Engineer: Which surface does this nanobody cover? The target is an AlpA family transcriptional regulator from Azonexus, possibly just one domain of it.

Target sequence: MVNKEKVLAEEEKLVARQRAEARRAIVHQLLEQFSRLPNEAHVRLPVVMALYACSAATVWRNVKTGAVPVPRKFGSRVTAWNVGELRASLAA

Starting nanobody: QVQLQESGGGLVQAGGSLRLSCAASGRTSGLNTMGWFRQAPGKEREFVAAIILLTGVTKYVDSVKGRFTISRDNSKNTVYLEMNSLKPEDTAVYYCGADSKPYRISTDAEEYDYWGQGTQVTVSS

Computed backbone of the complex, before any changes:
């Protein structure tokens, strides 16, 4: 008789690994796209999370501390970061 | 387990141009930054330029800004240094360095884990 709890745990580990690999591929793609943008462009939170290798909460915390550049608002609803400012921050 | 091989050095007259290459081989998937340092006789190794491989973010020492351009071709695991308007002061052995540490660029040679053997650049007046 097969241990159902052990089989389910092994399946959960495989799914978690596959999801982790997919997330890393997305991050790699975002960084490649970022590398081709002009300095005048703006990017949103998912790209900033990829650049600083951190969660959304950590990005906002670091905006408050000054470790991540302050974003700009476009109209009242869109928040984005200047690519040139992000590059300067990563080169500091 | 990472090997770096520089090429493209040589003798050039002041005002001339050279293009250096640094090819990385081995277990390159963990590399974050590649860059160039230079060492003139009797001096310490000096940061010249570096690039973050995935983001394309660059940093230059002030004395080469506007004259040197660092770039990368990730499909070849290769970094280039295009050197224009060369001056006698640029004469040195140029070393390629690589670093696996996080996303920021270090100007401290001790932070770089891998080094090439160097290529001589000589700028005559």
């Amino acid at each position: 008789m097969v241990n159902k709890e052990k089989v389910l745990a092994e399946e959960e580990k495989l799914v978690a690994r596959q999801r982790a690999e997919a997330r890393r591929a997305i991050v790699h793609q975002l960084l490649e796209q970022f590398s081709r943008l002009p300095n005048e462009a703006h990017v949103r939170l998912p790209v900033v999370m990829a650049l600083y290798a951190c969660s959304a909460a950590t990005v906002w915390r670091n905006v408050k501390t000054g470790a991540v550049p302050v974003p700009r608002k476009f109209g009242s609803r869109v928040t984005a970061w200047n690519v040139g400012e992000l590059r300067a921050s990563l080169a500091a | 387990q990472v090997q770096l091989q520089e090429s493209g050095g040589g003798l050039v007259q002041a005002g001339g141009s050279l293009r250096l290459s640094c090819a990385a081989s081995g277990r390159t998937s963990g590399l974050n930054t590649m860059g160039w340092f230079r060492q003139a006789p009797g001096k310490e190794r000096e940061f010249v330029a570096a690039i973050i491989l995935l983001t394309g973010v660059t940093k230059y020492v002030d004395s080469v800004k506007g004259r040197f351009t660092i770039s990368r071709d990730n499909s070849k695991n290769t970094v280039y240094l295009e050197m224009n308007s060369l001056k006698p002061e640029d004469t040195a052995v140029y070393y390629c360095g690589a670093d696996s540490k996080p996303y920021r660029i270090s100007t401290d040679a001790e932070e770089y884990d891998y080094w090439g053997q160097g290529t001589q650049v000589t700028v005559s007046s």

Analyst: It covers a largely helical, hydrophobic patch around the target's Leu31, Phe34, Leu51 and Leu90, using CDR2 and CDR3, while its framework Arg72 hydrogen-bonds to target Ser35. Numbering is sequential along each chain. The structures are computed, so every binding effect is a prediction, not a measurement. Each step is compared with the template, the best design so far.

Engineer: In CDR2, the binder's Leu54 rests against target His28 and Leu31. What does L54I do?

Analyst: It is predicted to bind worse, with no reliable pose. Isoleucine branches closer to the backbone, which may fit poorly in this template.

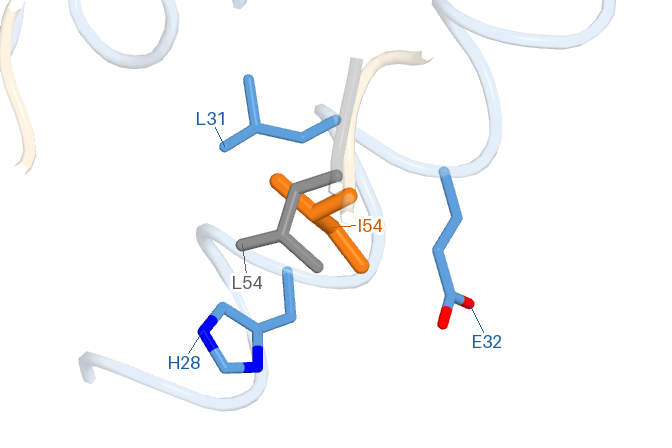
L54I near target His28, Leu31 and Glu32, with the old side chain gray, the new one orange and target residues blue. Here and below, any dashes link polar atoms that lie close in one sampled model; a bond that most other predictions lack is treated as absent in the text.

Engineer: What about L54F/Y103N? That also replaces CDR3's Tyr103, which lies against target Tyr52 and Leu90.

Analyst: The pair is predicted to bind worse, and its placement is uncertain. Phenylalanine adds bulk while asparagine gives up an aromatic surface; either could be responsible.

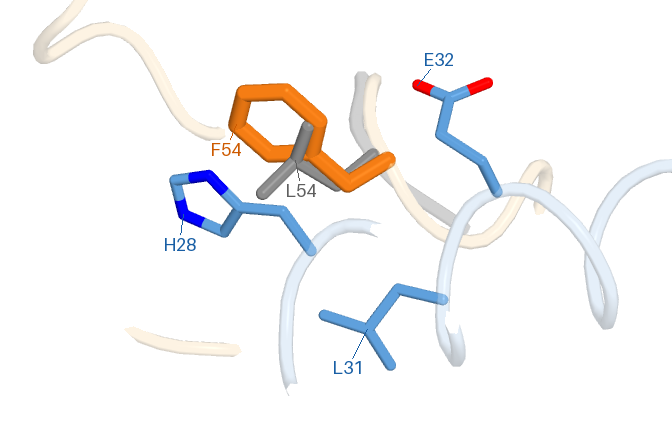
L54F beside target His28, Leu31 and Glu32.

Engineer: The binder's Ile52, in CDR2, only grazes target Leu90. And I52T?

Analyst: Predicted binding is worse, without a dependable pose. So light a contact hardly explains that, though isoleucine may help support the loop.

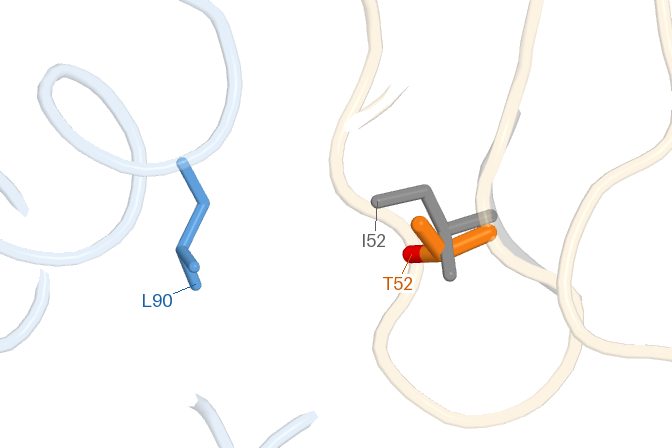
I52T with target Leu90.

Engineer: CDR2's Val57 sits against target Arg87, Leu90 and Ala91. How does V57W fare?

Analyst: It is predicted to bind worse. No convincing complex emerges, perhaps because tryptophan is too large for the space beside that helix.

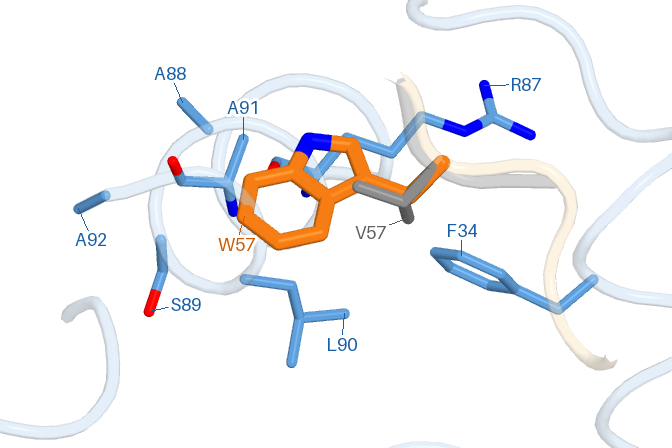
V57W laid onto the template's pose, near target Phe34, Arg87, Leu90 and Ala91.

Engineer: And V57H, against the same three residues?

Analyst: Histidine is also predicted to bind worse, with its pose unresolved. A polar ring may be a poor replacement for compact, nonpolar valine.

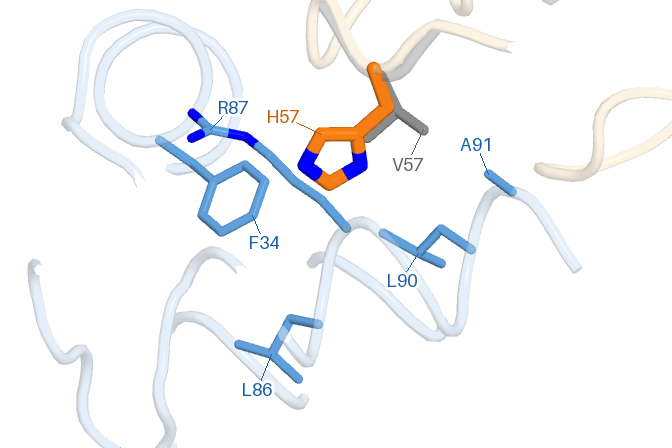
V57H laid onto the template's pose, near target Arg87, Leu90 and Ala91.

Engineer: Arg104 in CDR3 hydrogen-bonds to the backbone of target Ser89. What happens with R104E?

Analyst: The variant is predicted to bind worse and has no trustworthy pose. Glutamate cannot donate a hydrogen bond to a backbone carbonyl as arginine can, which may matter here.

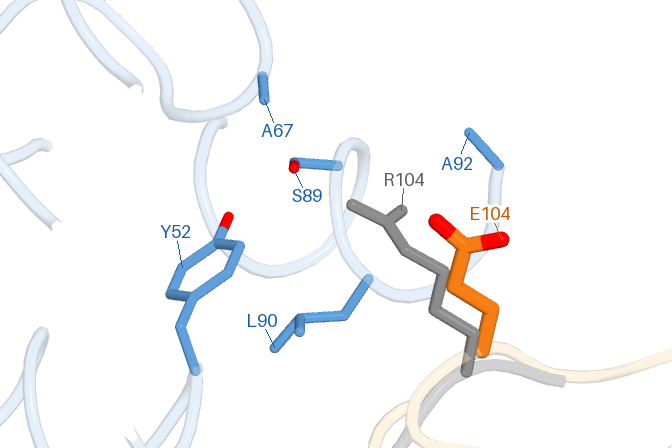
R104E laid onto the template's pose, near target Tyr52, Ser89 and Leu90.

Engineer: Back at the binder's Leu54, which touches target His28 and Leu31, what about L54R?

Analyst: Binding is predicted to be worse, with no clear placement. A long, charged side chain may suit Leu31 poorly, even with the target's Glu32 nearby.

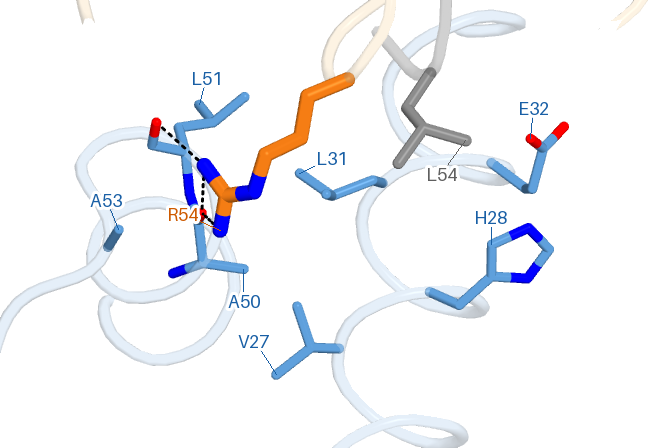
L54R near target His28, Leu31 and Glu32.

Engineer: K59S/R104F changes two hydrogen-bond donors. CDR2's Lys59 touches target Ala91 and bonds to its backbone, while Arg104 bonds to target Ser89. The result?

Analyst: Together they are predicted to bind worse, leaving the pose in doubt. Serine is short and phenylalanine has no side-chain donor, so both bonds may be lost, but the effects can't be separated.

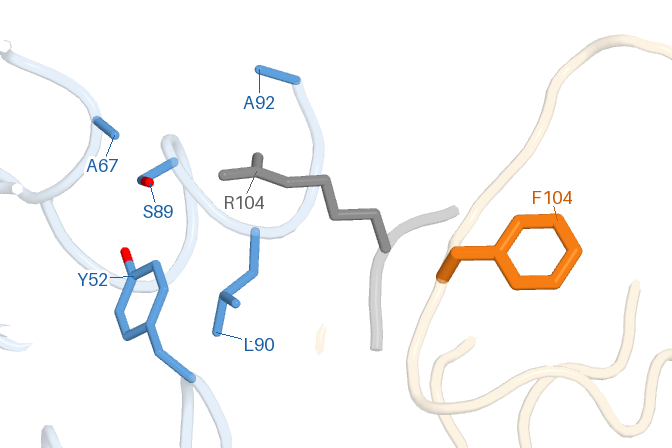
R104F laid onto the template's pose, near target Tyr52, Ser89 and Leu90.

Engineer: R104H/I105Y replaces that same arginine and its CDR3 neighbor Ile105, which brushes target Leu90 and Ala92. How does it compare?

Analyst: It is predicted to bind worse and lacks a reliable pose. Histidine may not reach target Ser89, or tyrosine may crowd the end of the target chain.

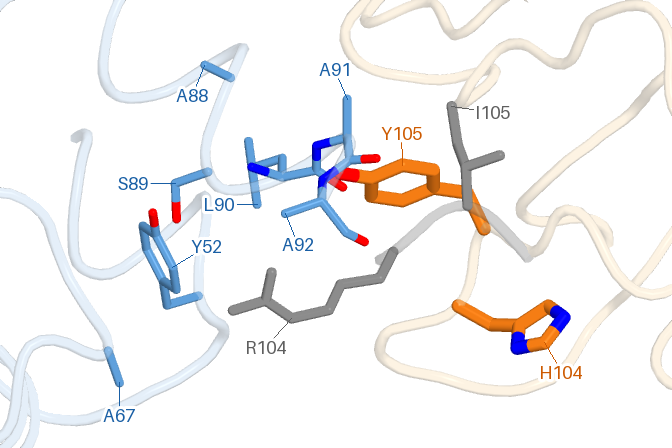
R104H/I105Y laid onto the template's pose, near target Ser89, Leu90 and Ala92.

Engineer: And I105L alone, at that light contact with target Leu90 and Ala92?

Analyst: This too is predicted to bind worse, with an uncertain pose. The contacts don't explain why such a modest change matters.

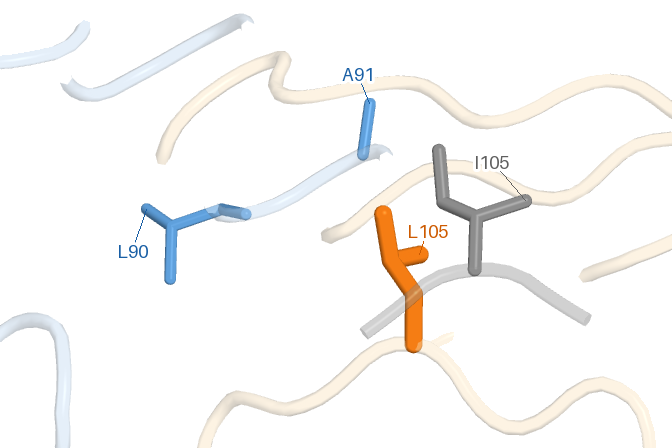
I105L beside target Leu90 and Ala91.

Engineer: What does R104I do in place of the arginine that bonds to target Ser89?

Analyst: The prediction is worse binding and no settled pose. Isoleucine cannot make that side-chain bond, consistent with this template preferring arginine's reach and polar tip.

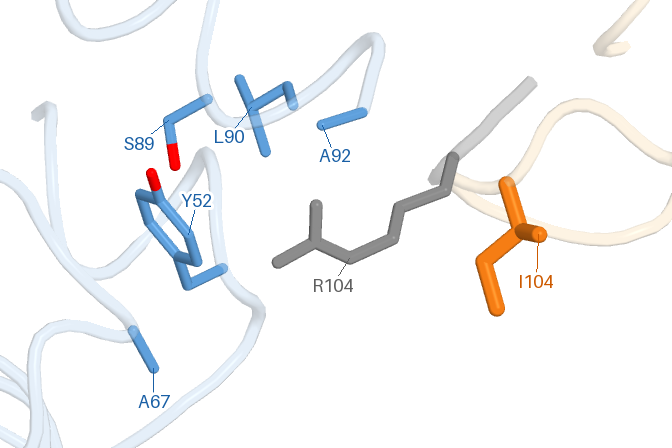
R104I laid onto the template's pose, near target Tyr52, Ser89 and Leu90.

Engineer: Consider T55I/Y103L. CDR2's Thr55 lies against target Leu31, Phe34 and Leu51, and Tyr103 against target Tyr52 and Leu90.

Analyst: This pair is predicted to bind better and becomes the template. Ile55 keeps all three neighbors, Leu103 now meets target Leu31, and the binder's Arg72 loses its bond to Ser35. Replacing a hydroxyl with hydrocarbon plausibly suits that greasy patch, as may leucine's new position, but neither substitution can be credited alone.

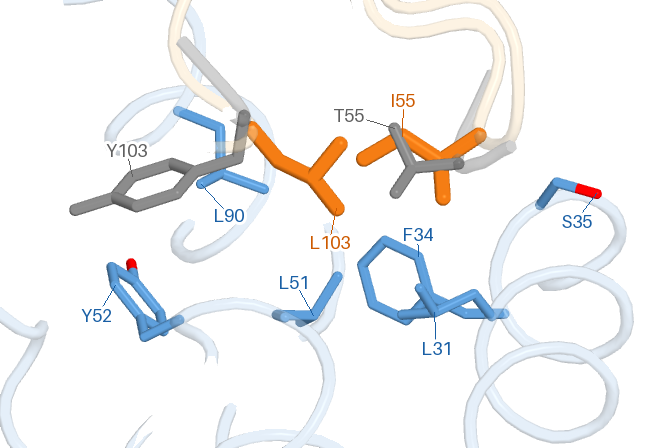
T55I/Y103L among target Leu31, Phe34, Leu51, Tyr52 and Leu90.

Engineer: The binder's Leu54 still touches target His28 and Leu31. What does L54I do on this template?

Analyst: Here it is predicted to bind far better, and it is carried forward. Ile54 keeps both contacts and adds target Glu32. The same substitution did worse in the starting design, so its value depends on context. Ile55 and Leu103 may seat the loops around Leu31 in a way that suits isoleucine's shape.

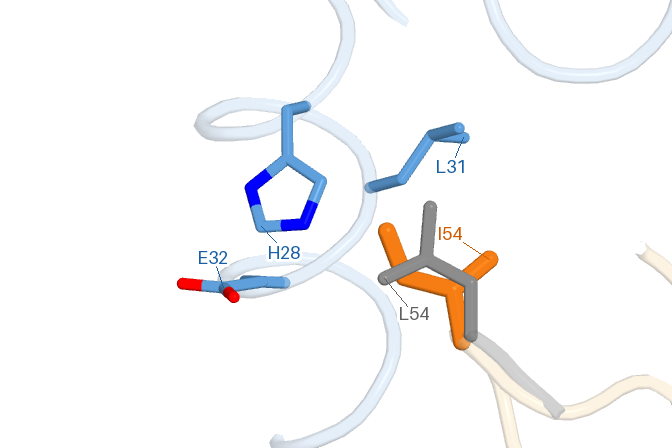
L54I beside target His28, Leu31 and Glu32.

Engineer: In this template, Leu103 contacts target Leu31 and Leu51, while Arg104 only skims target Tyr52, Ala67 and Leu90. What about L103I/R104K?

Analyst: That design is predicted to bind far worse. Ile103 touches target Leu90 instead of Leu31 and Leu51, and Lys104 just grazes Leu90. Leaving the hydrophobic patch is a plausible cause, though lysine may contribute.

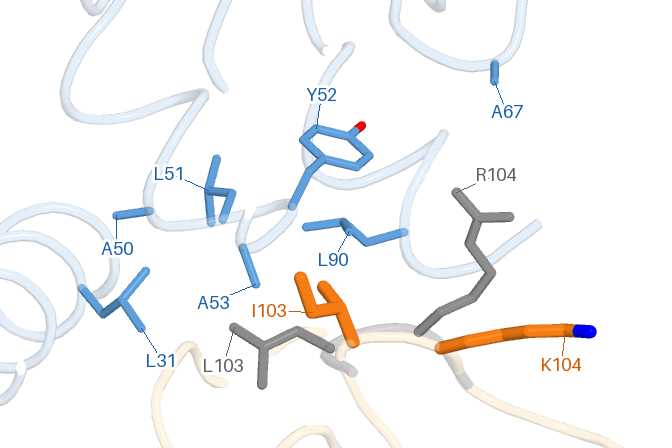
L103I/R104K near target Leu31, Leu51, Tyr52 and Leu90.

Engineer: I54V/L103W alters Ile54, on target His28, Leu31 and Glu32, and Leu103, on target Leu31 and Leu51. How does it fare?

Analyst: Far worse binding is predicted, with no credible pose. Valine may leave a gap, or tryptophan may overfill its site, disturbing the packing around Leu31 either way.

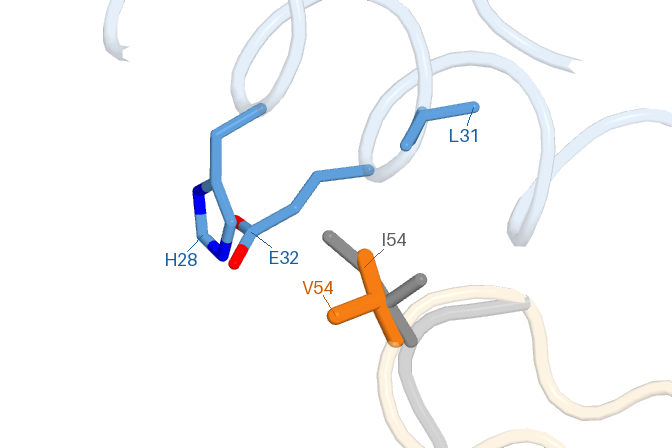
I54V near target His28, Leu31 and Glu32.

Engineer: The binder's Val57 now rests on target Arg87 and Ala91. And V57I?

Analyst: It is predicted to bind far worse, and the pose becomes unreliable. With tryptophan and histidine also doing worse earlier, I infer there is little room for anything larger than valine.

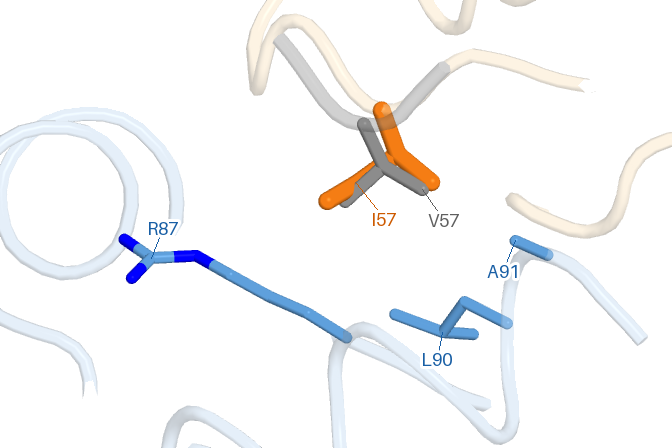
V57I beside target Arg87, Leu90 and Ala91.

Engineer: Ser106 in CDR3 has no steady contact with the target. What does S106K do?

Analyst: The variant is predicted to bind better and becomes the template. Lys106 makes no lasting contact either, but its neighbor Ile105 now packs against target Ala91. The effect may be indirect, through the loop's shape.

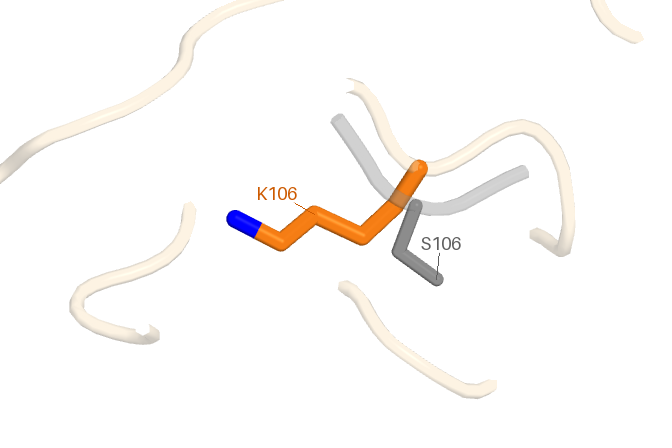
S106K, with no target residue close enough to be drawn.

Engineer: I55V/D99L changes Ile55, against target Leu31, Phe34 and Leu51, and CDR3's Asp99, which has no consistent target contact. The outcome?

Analyst: It is predicted to bind worse. Val55 keeps Leu31 and Phe34 but loses Leu51, and Leu99 stays off the target, although the binder's Val57 and Arg104 gain contact with target Leu90. Valine may be too short to span the patch, or losing aspartate may unsettle CDR3.

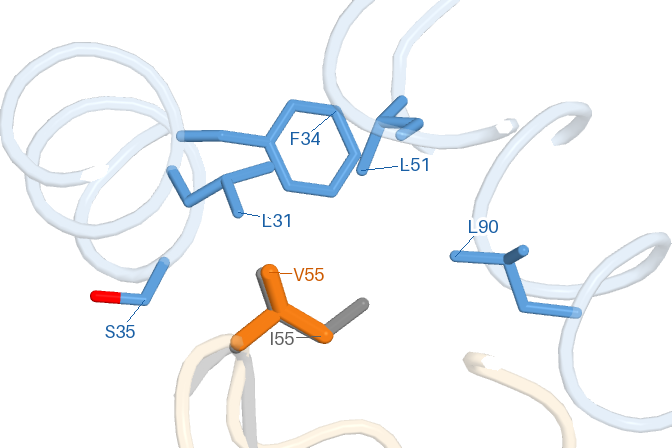
I55V among target Leu31, Phe34 and Leu51.

Engineer: What about I54N/K59R? Ile54 currently touches target His28 and Leu31, and Lys59 lies against target Ala91 and bonds to its backbone.

Analyst: Binding is predicted to be worse. Asn54 only brushes target Leu31 and Ser35, while Arg59 bonds to the backbones of both Ala91 and Ala92. Lost hydrophobic packing may outweigh the extra bond, though neither substitution is isolated.

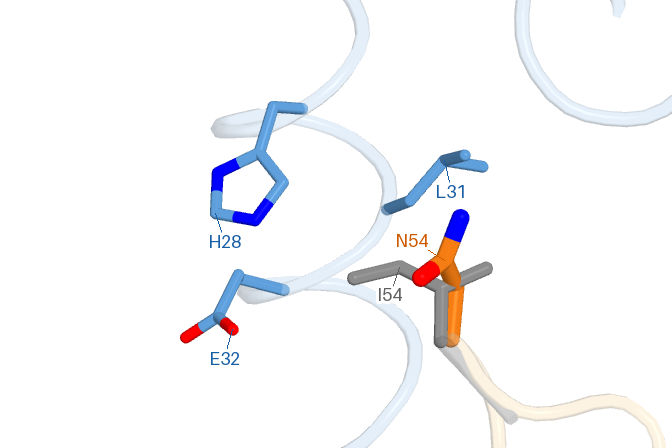
I54N near target His28, Leu31 and Glu32.

Engineer: Which design comes out best overall?

Analyst: The one carrying L54I/T55I/Y103L/S106K. It is predicted to bind far better than the start, and its modeled interface is confident.

Final sequence: QVQLQESGGGLVQAGGSLRLSCAASGRTSGLNTMGWFRQAPGKEREFVAAIILIIGVTKYVDSVKGRFTISRDNSKNTVYLEMNSLKPEDTAVYYCGADSKPLRIKTDAEEYDYWGQGTQVTVSS

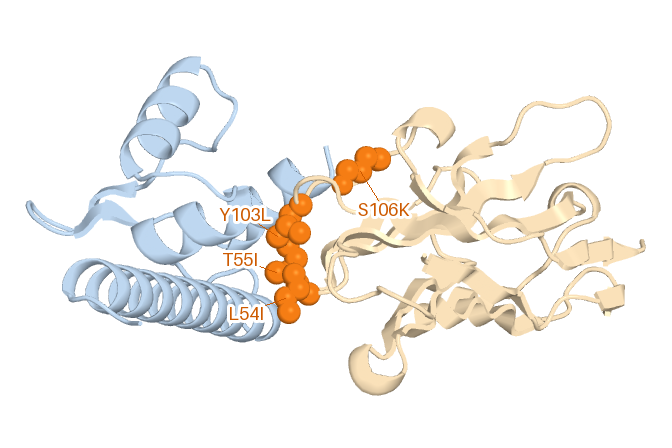
The whole final complex, with the target pale blue, the binder pale orange and side chains that differ from the start as orange spheres.

Engineer: So what does this target want from a binder?

Analyst: The predictions favor medium-sized aliphatic side chains gathered around target Leu31. The binder's Ile55 spans Leu31, Phe34 and Leu51, Leu103 meets Leu31 and Leu51, and Ile54 covers His28 and Leu31. Isoleucine at 54 is favored only once the other two are present.

Near the target's C-terminus, they favor a compact Val57 against Arg87 and Ala91, and a long donor, Lys59, reaching Ala91's backbone. The binder's Ile105 packs against Ala91 and forms a backbone-to-backbone hydrogen bond with Leu90. Lysine at 106 appears to help indirectly.

They argue against enlarging Val57, putting polar or charged side chains at 54, and replacing Ile52, Arg104 or Ile105, even where contacts look light. Designs with aromatic substitutions at 54 or 103, or valine at 54 or 55, also fare worse in the predictions, though each carries a second change that may share the blame.